# Side-chain choices in a minibinder for YtrA

The target is the HTH-type transcriptional repressor YtrA from Planctomycetia.

Target sequence: MLLLGLSPGDDRAIYAQIADRVRFAVAAGAPKPGELVPSVRELARQLVVNPNTVARAYRELQAEGVLEAVRGTGLAVTALAPDRCRSSRRDHVRSRLRAAIAEARASGLDPSEIELILREEWDATNGEPTGSAASREGRR

Starting minibinder sequence: SNYREEFEGLDADAAYELIYVNAFNIYQEVGHLVDDDDFFNAMGEVMQAVDGRIDAADEAGDPERIAELGEEAMEMFLEKVAEARERFANQ

Predicted starting complex, target first:
């Protein structure tokens, strides 16, 4: 989704997409605070983009306090980066979950049913079924 | 110079990364005094000027040559940034 509509002739658009991918990875917990991100050249090789495009993305992340320079070593994830990256992504996800929960409640599901469905879907996404096909006896 | 010492003992990948990291720190200090495109074009020009040369020095096992090239890159970059700052100031 995020890479749909990519404009190959717009280096600014490409570096912004790279920065968003890094923000998402940090928000998801890998890399962790104190860990180095790939060097500019290594990431450019992996993404098949100009190294200067990666450099612009990394500079933007440094300006936001997501990355910091470690002299003689490279760029590392800051202590505050996970919270900063999660805030922007978390608000989006929170809004989507809030809407889904509201719809489930309007359909007459009680909290324990909603929690069960959420747990079942979580397990199915991870590829480990929990036997969720069993009906609840207490729906009366 | 101060830059030469920073590059002592580095392999090619570390030297390239240090050039980028130094440029990021310079941007933090002067980025509001230059046009972004001029700044990143200067960075690209410097990297192009040393591209392959630092790799060749590393393959030759010549860390002193790597440090020379790193210093040269930083001096060239500072000159180009100073020129970009003058263009910005004259707008």

All structures and binding effects described here are computed, not measured.

## Around the target's arginines and Val40

The first trial changes the binder's Asp37 to Leu. This aspartate sits on helix 3 and forms a salt bridge with the target's Arg56. The predicted binding outlook is neutral, so the starting design remains the template, the best design so far and the basis for the next trial. Leu37 finds no steady partner. Elsewhere the binder's Phe40 loses contacts, while its Tyr20, Phe24 and Gln28 gain hydrogen bonds, which may offset the losses.

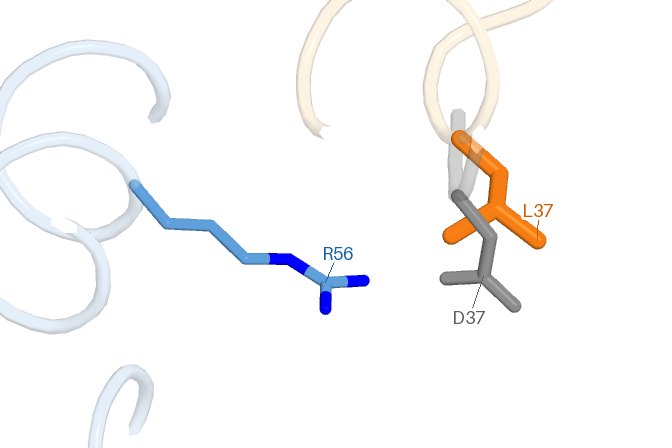
Asp37 to Leu beside the target's Arg56, with the old side chain in gray, the new one in orange and target residues in blue. In every panel, a dashed line is a polar contact in that particular model; the text goes by what most predictions agree on, which may be fewer bonds.

Next comes Tyr16 to Ile on binder helix 2, where the tyrosine rests against the target's Arg41. Against the template, the predicted advantage goes to the variant, and Ile16 is carried forward. It still leans on Arg41, and the binder's Asp13 gains a salt bridge to the target's Arg45. The smaller side chain may give these charged neighbors more room to pair up.

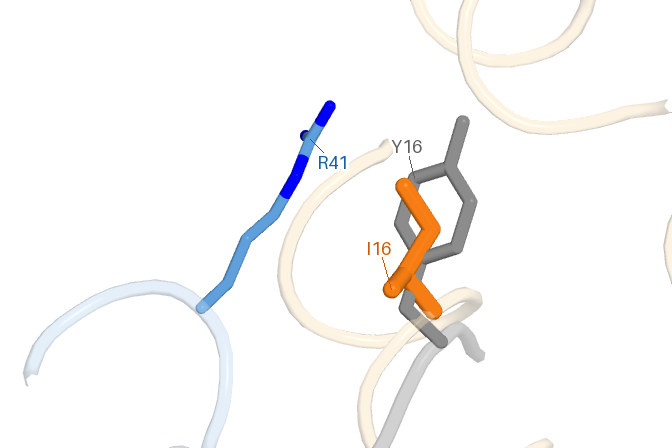
Tyr16 to Ile next to the target's Arg41.

Glu17 to Tyr replaces a helix 2 residue that lies against the target's Ser39 and hydrogen-bonds to the backbone of its Val40. For this variant, predicted binding strength shrinks sharply. No reliable bound arrangement emerges. A carboxylate is a good partner for an exposed backbone NH at the start of a helix, and a bulky phenol probably cannot reproduce that geometry.

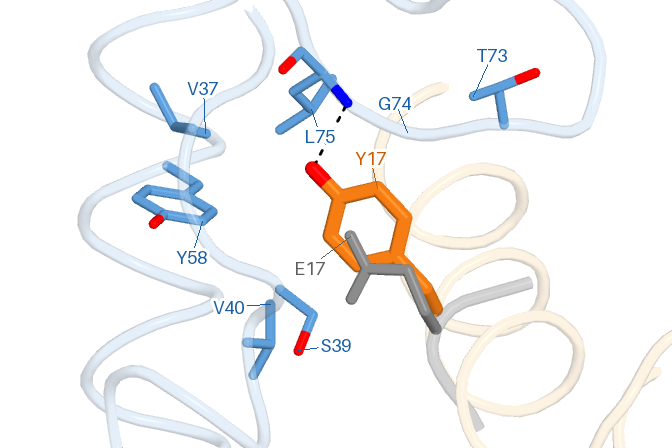
Glu17 to Tyr among target residues including Ser39, Val40, Tyr58 and Gly74.

One turn back along the helix, Asp13 to Leu removes the binder acid that pairs with the target's Arg41 and Arg45. The variant is predicted to underperform the template by a wide margin, and its placement on the target is uncertain. Leucine has a similar branched shape but no charge, so the likely cost is leaving two arginines without this partner.

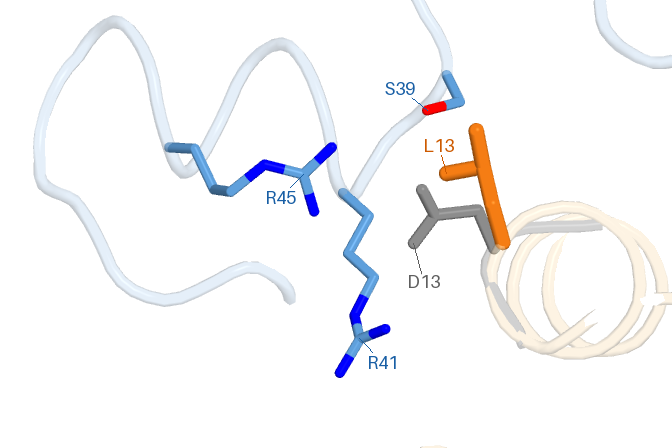
Asp13 to Leu, overlaid on the template's pose, with the target's Ser39, Arg41 and Arg45.

Glu17 to Ser returns to the binder glutamate that meets the target's Ser39 and Val40. The computed binding outlook is strongly negative, with no well-defined complex. Serine can form hydrogen bonds, but it is uncharged and probably too short to reach the target backbone. Since a small replacement fares as poorly as a large one, crowding alone seems an unlikely explanation.

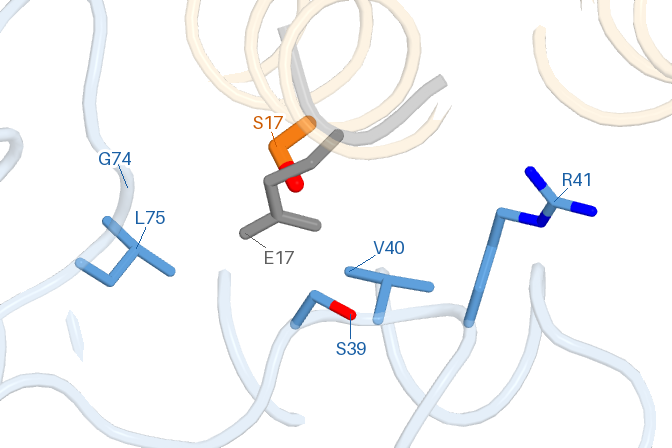
Glu17 to Ser near the target's Ser39, Val40, Arg41, Gly74 and Leu75.

## Along the target helix from Asn52 to Gln62

On binder helix 3, Met43 to Leu alters a residue that only grazes the target's Asn52 and Ala55. In the modelled comparison with the template, the variant has the advantage, and Leu43 joins Ile16. The leucine brushes the same two residues just as lightly, so the contacts do not explain the gain. A less flexible hydrophobic side chain might help steady the binder's own helices.

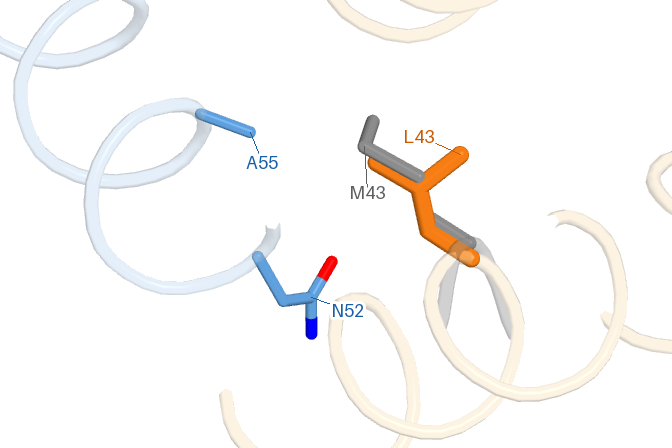
Met43 to Leu opposite the target's Asn52 and Ala55.

Leu43 to Tyr then puts an aromatic ring at that same point of light contact. The expected strength of binding falls. The binder adopts a different pose, with its Tyr43 against the target's Ala28. This suggests that the original arrangement has little room for the ring.

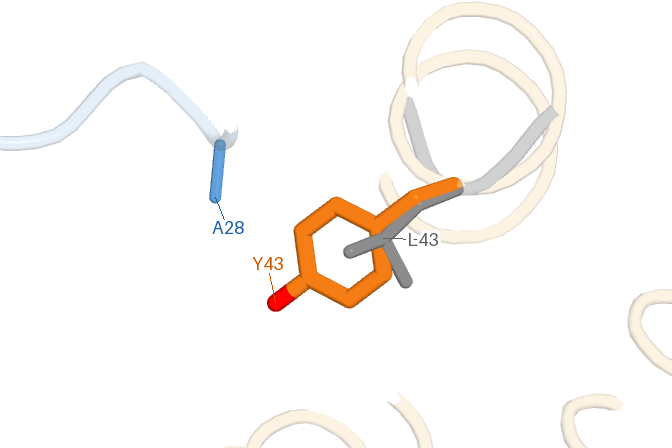
Leu43 to Tyr with the target's Ala28, the template binder overlaid on the variant's pose.

Phe24 to Leu trims a helix 2 side chain that touches the target's Ala55, Tyr58, Arg59 and Leu75. This variant outperforms the template in the predictions and takes its place, carrying Ile16, Leu24 and Leu43. Leu24 keeps only the contacts with Tyr58 and Arg59, while the binder's Gln28 now settles against the target's Gln62. Leucine may fit the patch more comfortably while keeping it covered, even though it touches fewer residues.

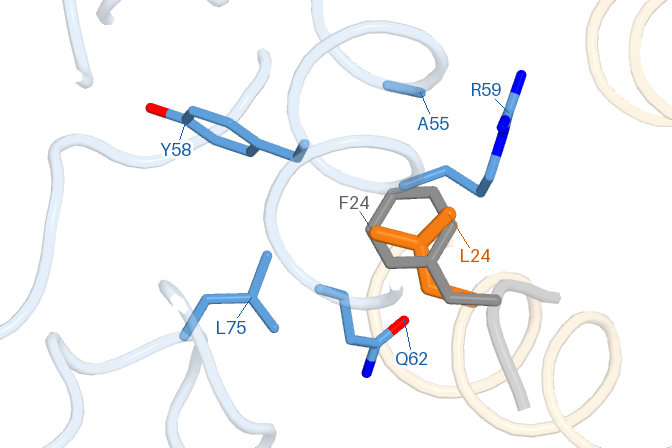
Phe24 to Leu among the target's Ala55, Tyr58, Arg59, Gln62 and Leu75.

## Beside the target's hairpin

Asn25 to Tyr replaces a helix 2 amide that hydrogen-bonds to the target's Gln62. The predicted outlook for binding is negative. Tyr25 reaches over to the target's Ala69 and Arg71, and the binder's Glu6 and Asp13 gain salt bridges. However, the hydrogen bond is gone, the binder's Gln28 leaves Gln62, and its Leu24 shifts from the target's Tyr58 to Leu75. The new contacts apparently do not repay the looser hold on the target helix.

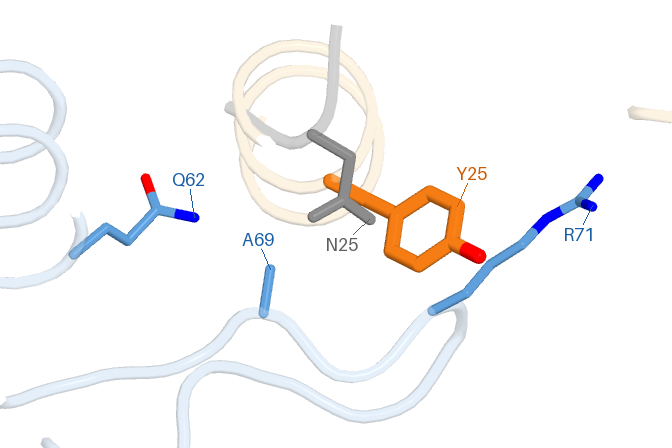
Asn25 to Tyr with the target's Gln62, Ala69 and Arg71.

Val21 to Arg changes a compact helix 2 residue that sits on the target's Gly74. Between variant and template, the computed advantage lies heavily with the template. Arg21 merely skims the target's Gly72, Thr73 and Gly74, and the binder loses contacts with the target's Tyr58 and Gln62. Glycine lets a helix approach closely, and a long, charged side chain probably disrupts that close fit.

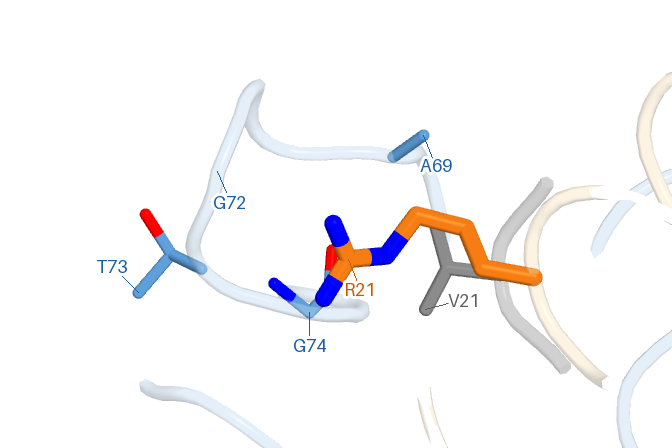
Val21 to Arg beside the target's Ala69, Gly72, Thr73 and Gly74.

## Across the center of the interface

Leu43 to Tyr is tried again, now in a template containing Leu24, with Leu43 still lightly touching the target's Asn52 and Ala55. Modelled binding strength drops steeply. This time no dependable pose appears, which again suggests that the ring is hard to accommodate.

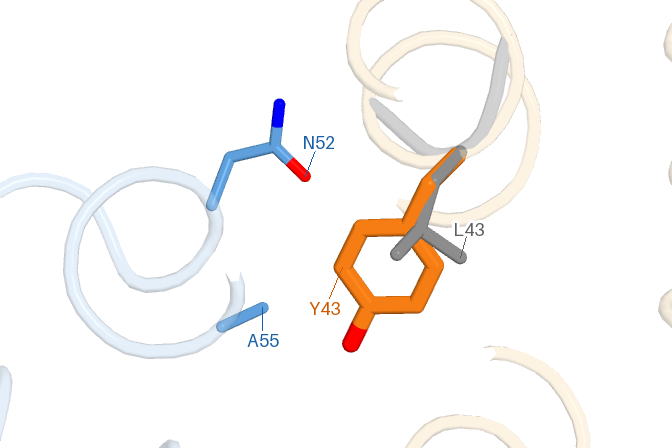
Leu43 to Tyr, overlaid on the template's pose, with the target's Asn52 and Ala55.

Phe40 to His swaps one ring for another on binder helix 3. The phenylalanine lies across the target's Ala55, Arg56 and Arg59, and its backbone hydrogen-bonds to the target's Asn52. The variant's predicted standing is below the template's. His40 retains only the Arg56 contact, and the binder's Leu24 slips off the target's Tyr58. The smaller, more polar ring probably covers the alanine and the arginines' hydrocarbon stems less well.

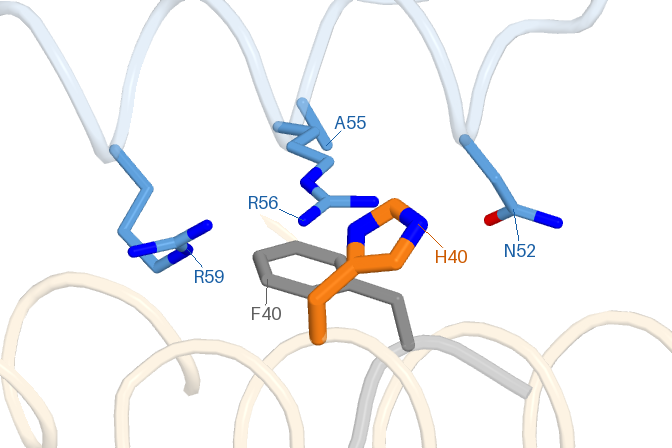
Phe40 to His facing the target's Asn52, Ala55, Arg56 and Arg59.

Gln28 to Arg lengthens a helix 2 residue that rests on the target's Gln62. The computed binding outlook is neutral, and the template keeps its glutamine. Arg28 hardly reaches Gln62, which trades its hydrogen bond with the binder's Asn25 for one with the backbone of Leu24. These small changes may simply cancel out.

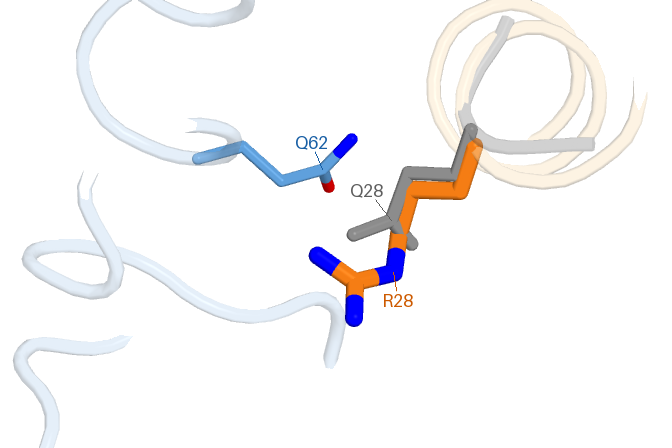
Gln28 to Arg next to the target's Gln62.

Tyr20 to Leu takes away a helix 2 ring that spans the target's Val40 and Ala55. Head to head, the template has a large predicted advantage. The variant cannot be placed on the target with any certainty. Leucine probably lacks the reach and broad face needed to join those two target residues, so a change from ring to leucine that suits binder position 24 does not transfer here.

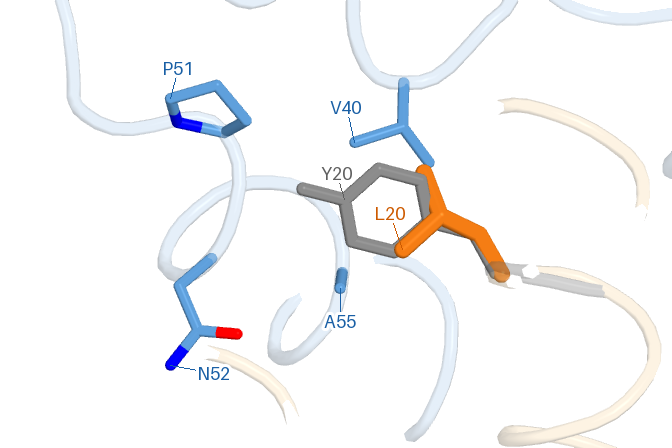
Tyr20 to Leu, overlaid on the template's pose, with the target's Val40, Pro51, Asn52 and Ala55.

Glu17 to Lys reverses the charge of the binder residue that meets the target's Ser39 and the backbone of Val40. Expected binding weakens greatly, and no convincing complex forms. Lysine has the length, but its charged amine cannot accept a hydrogen bond and would face an arginine-rich surface. Together with tyrosine and serine, it points to a need for a well-placed carboxylate.

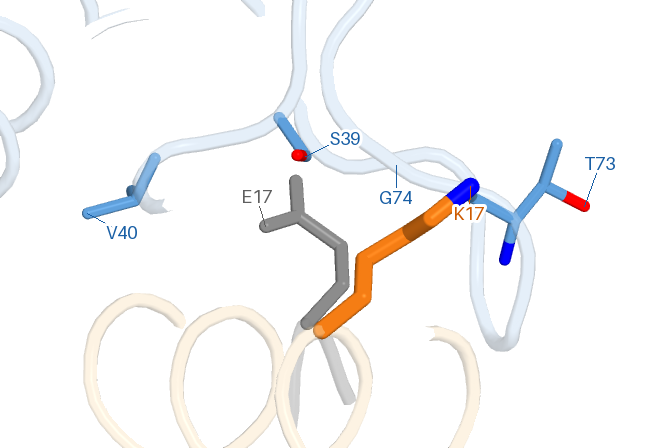
Glu17 to Lys near the target's Ser39, Val40, Thr73 and Gly74.

Leu24 to Glu puts an acid where the binder's leucine nestles against the target's Tyr58 and Arg59. The variant is computed to fall far short of the template, with its bound position unresolved. Although glutamate could in principle pair with the arginine, this site has accepted phenylalanine and leucine. It seems to need nonpolar cover, and burying a charge there is probably costly.

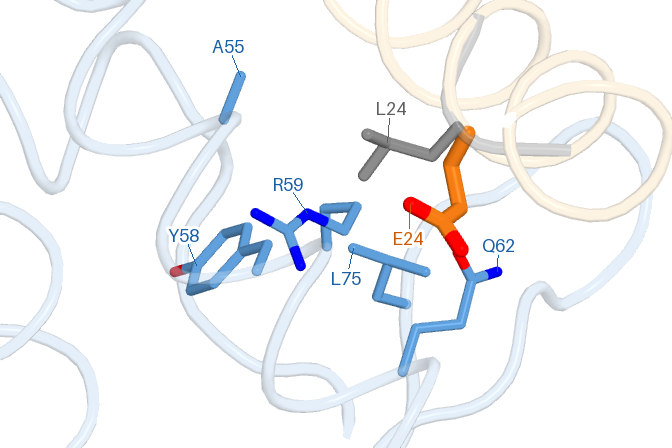
Leu24 to Glu, overlaid on the template's pose, with the target's Ala55, Tyr58, Arg59, Gln62 and Leu75.

## The face of binder helix 3

Asp37 to Tyr revisits the binder's salt bridge to the target's Arg56. The modelled binding outlook is negative. Tyr37 makes no lasting contact with the target. Leucine gave up the same bridge without a predicted penalty, so its loss is not a full explanation. The bulky ring may be less welcome, or the bridge may matter more in the present template.

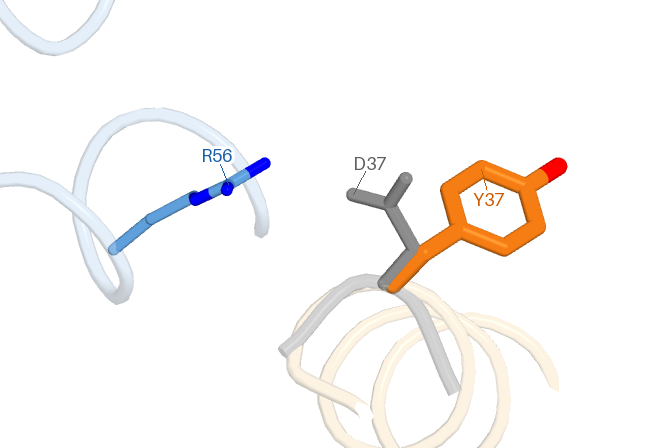
Asp37 to Tyr beside the target's Arg56.

Leu43 to Arg brings a positive charge to the binder position that just brushes the target's Asn52 and Ala55. The predicted comparison favors the template by a long way. No trustworthy pose is found. The long side chain may be forced into a confined, nonpolar space, with the like charge of the target's Arg56 nearby.

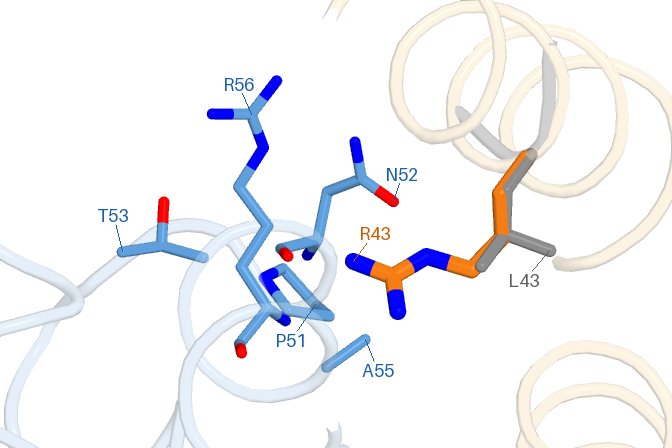
Leu43 to Arg, overlaid on the template's pose, with the target's Pro51, Asn52, Thr53, Ala55 and Arg56.

Leu43 to His places a small polar ring at the same spot by the target's Asn52 and Ala55. For this variant, predicted binding strength shrinks drastically, again without a settled complex. Tyrosine, arginine and histidine are all more polar than leucine and carry rigid, flat groups, so both shape and polarity may count against them.

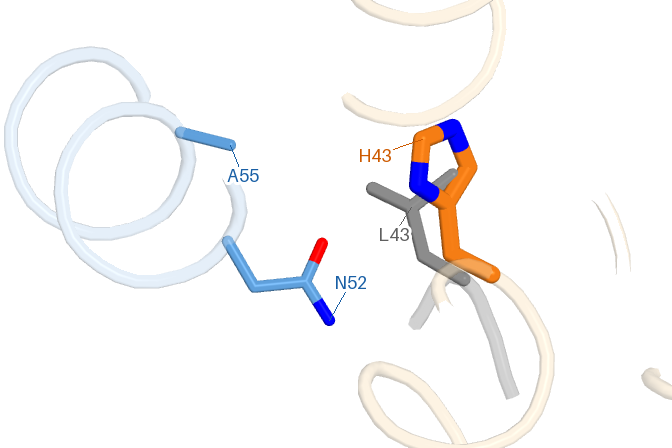
Leu43 to His opposite the target's Asn52 and Ala55.

## The whole interface

The best design overall combines Tyr16 to Ile, Phe24 to Leu and Met43 to Leu. It is predicted to bind far better than the starting design, and its interface is modelled with confidence.

Final sequence: SNYREEFEGLDADAAIELIYVNALNIYQEVGHLVDDDDFFNALGEVMQAVDGRIDAADEAGDPERIAELGEEAMEMFLEKVAEARERFANQ

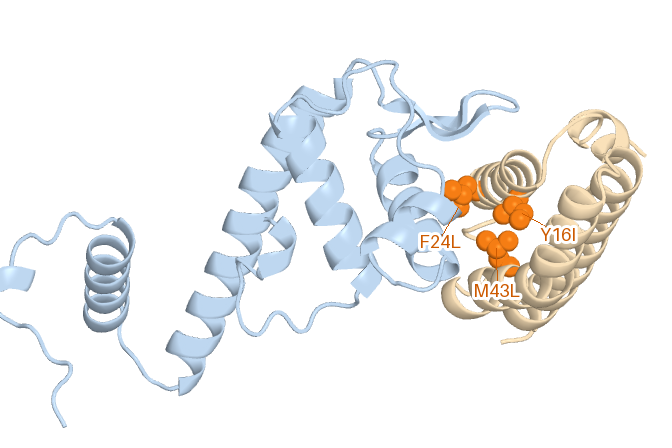
The final complex, with the target in pale blue, the binder in pale orange and the side chains that differ from the start as orange spheres.

The predictions favor a binder with two acidic anchors on helix 2: Asp13 to pair with the target's Arg41, and Glu17 to hydrogen-bond to the backbone of its Val40. The binder's Asp36, Asp37 and Asp55 add salt bridges to the target's Arg59, Arg56 and Arg41, respectively. Of those three, only Asp37 is varied here, and it appears less critical than the anchors.

For packing, the preferred size depends on the position. Large aromatic rings are favored at binder Tyr20, across the target's Val40 and Ala55, and at Phe40, across the target's Ala55, Arg56 and Arg59. Compact aliphatic side chains suit binder Ile16, Val21 and Leu24, as well as Leu43, which is sensitive despite its slight contact with the target. Beside the target's Gln62, the binder's small polar Asn25 is preferred to tyrosine, while position 28 accepts glutamine or arginine.

The predictions argue against removing either acidic anchor, shrinking the side chains at binder positions 20 and 40, putting charge at 21, 24 or 43, or fitting a polar ring into 43. Throughout, a side chain matched to its site seems to matter more than one that simply touches more of YtrA.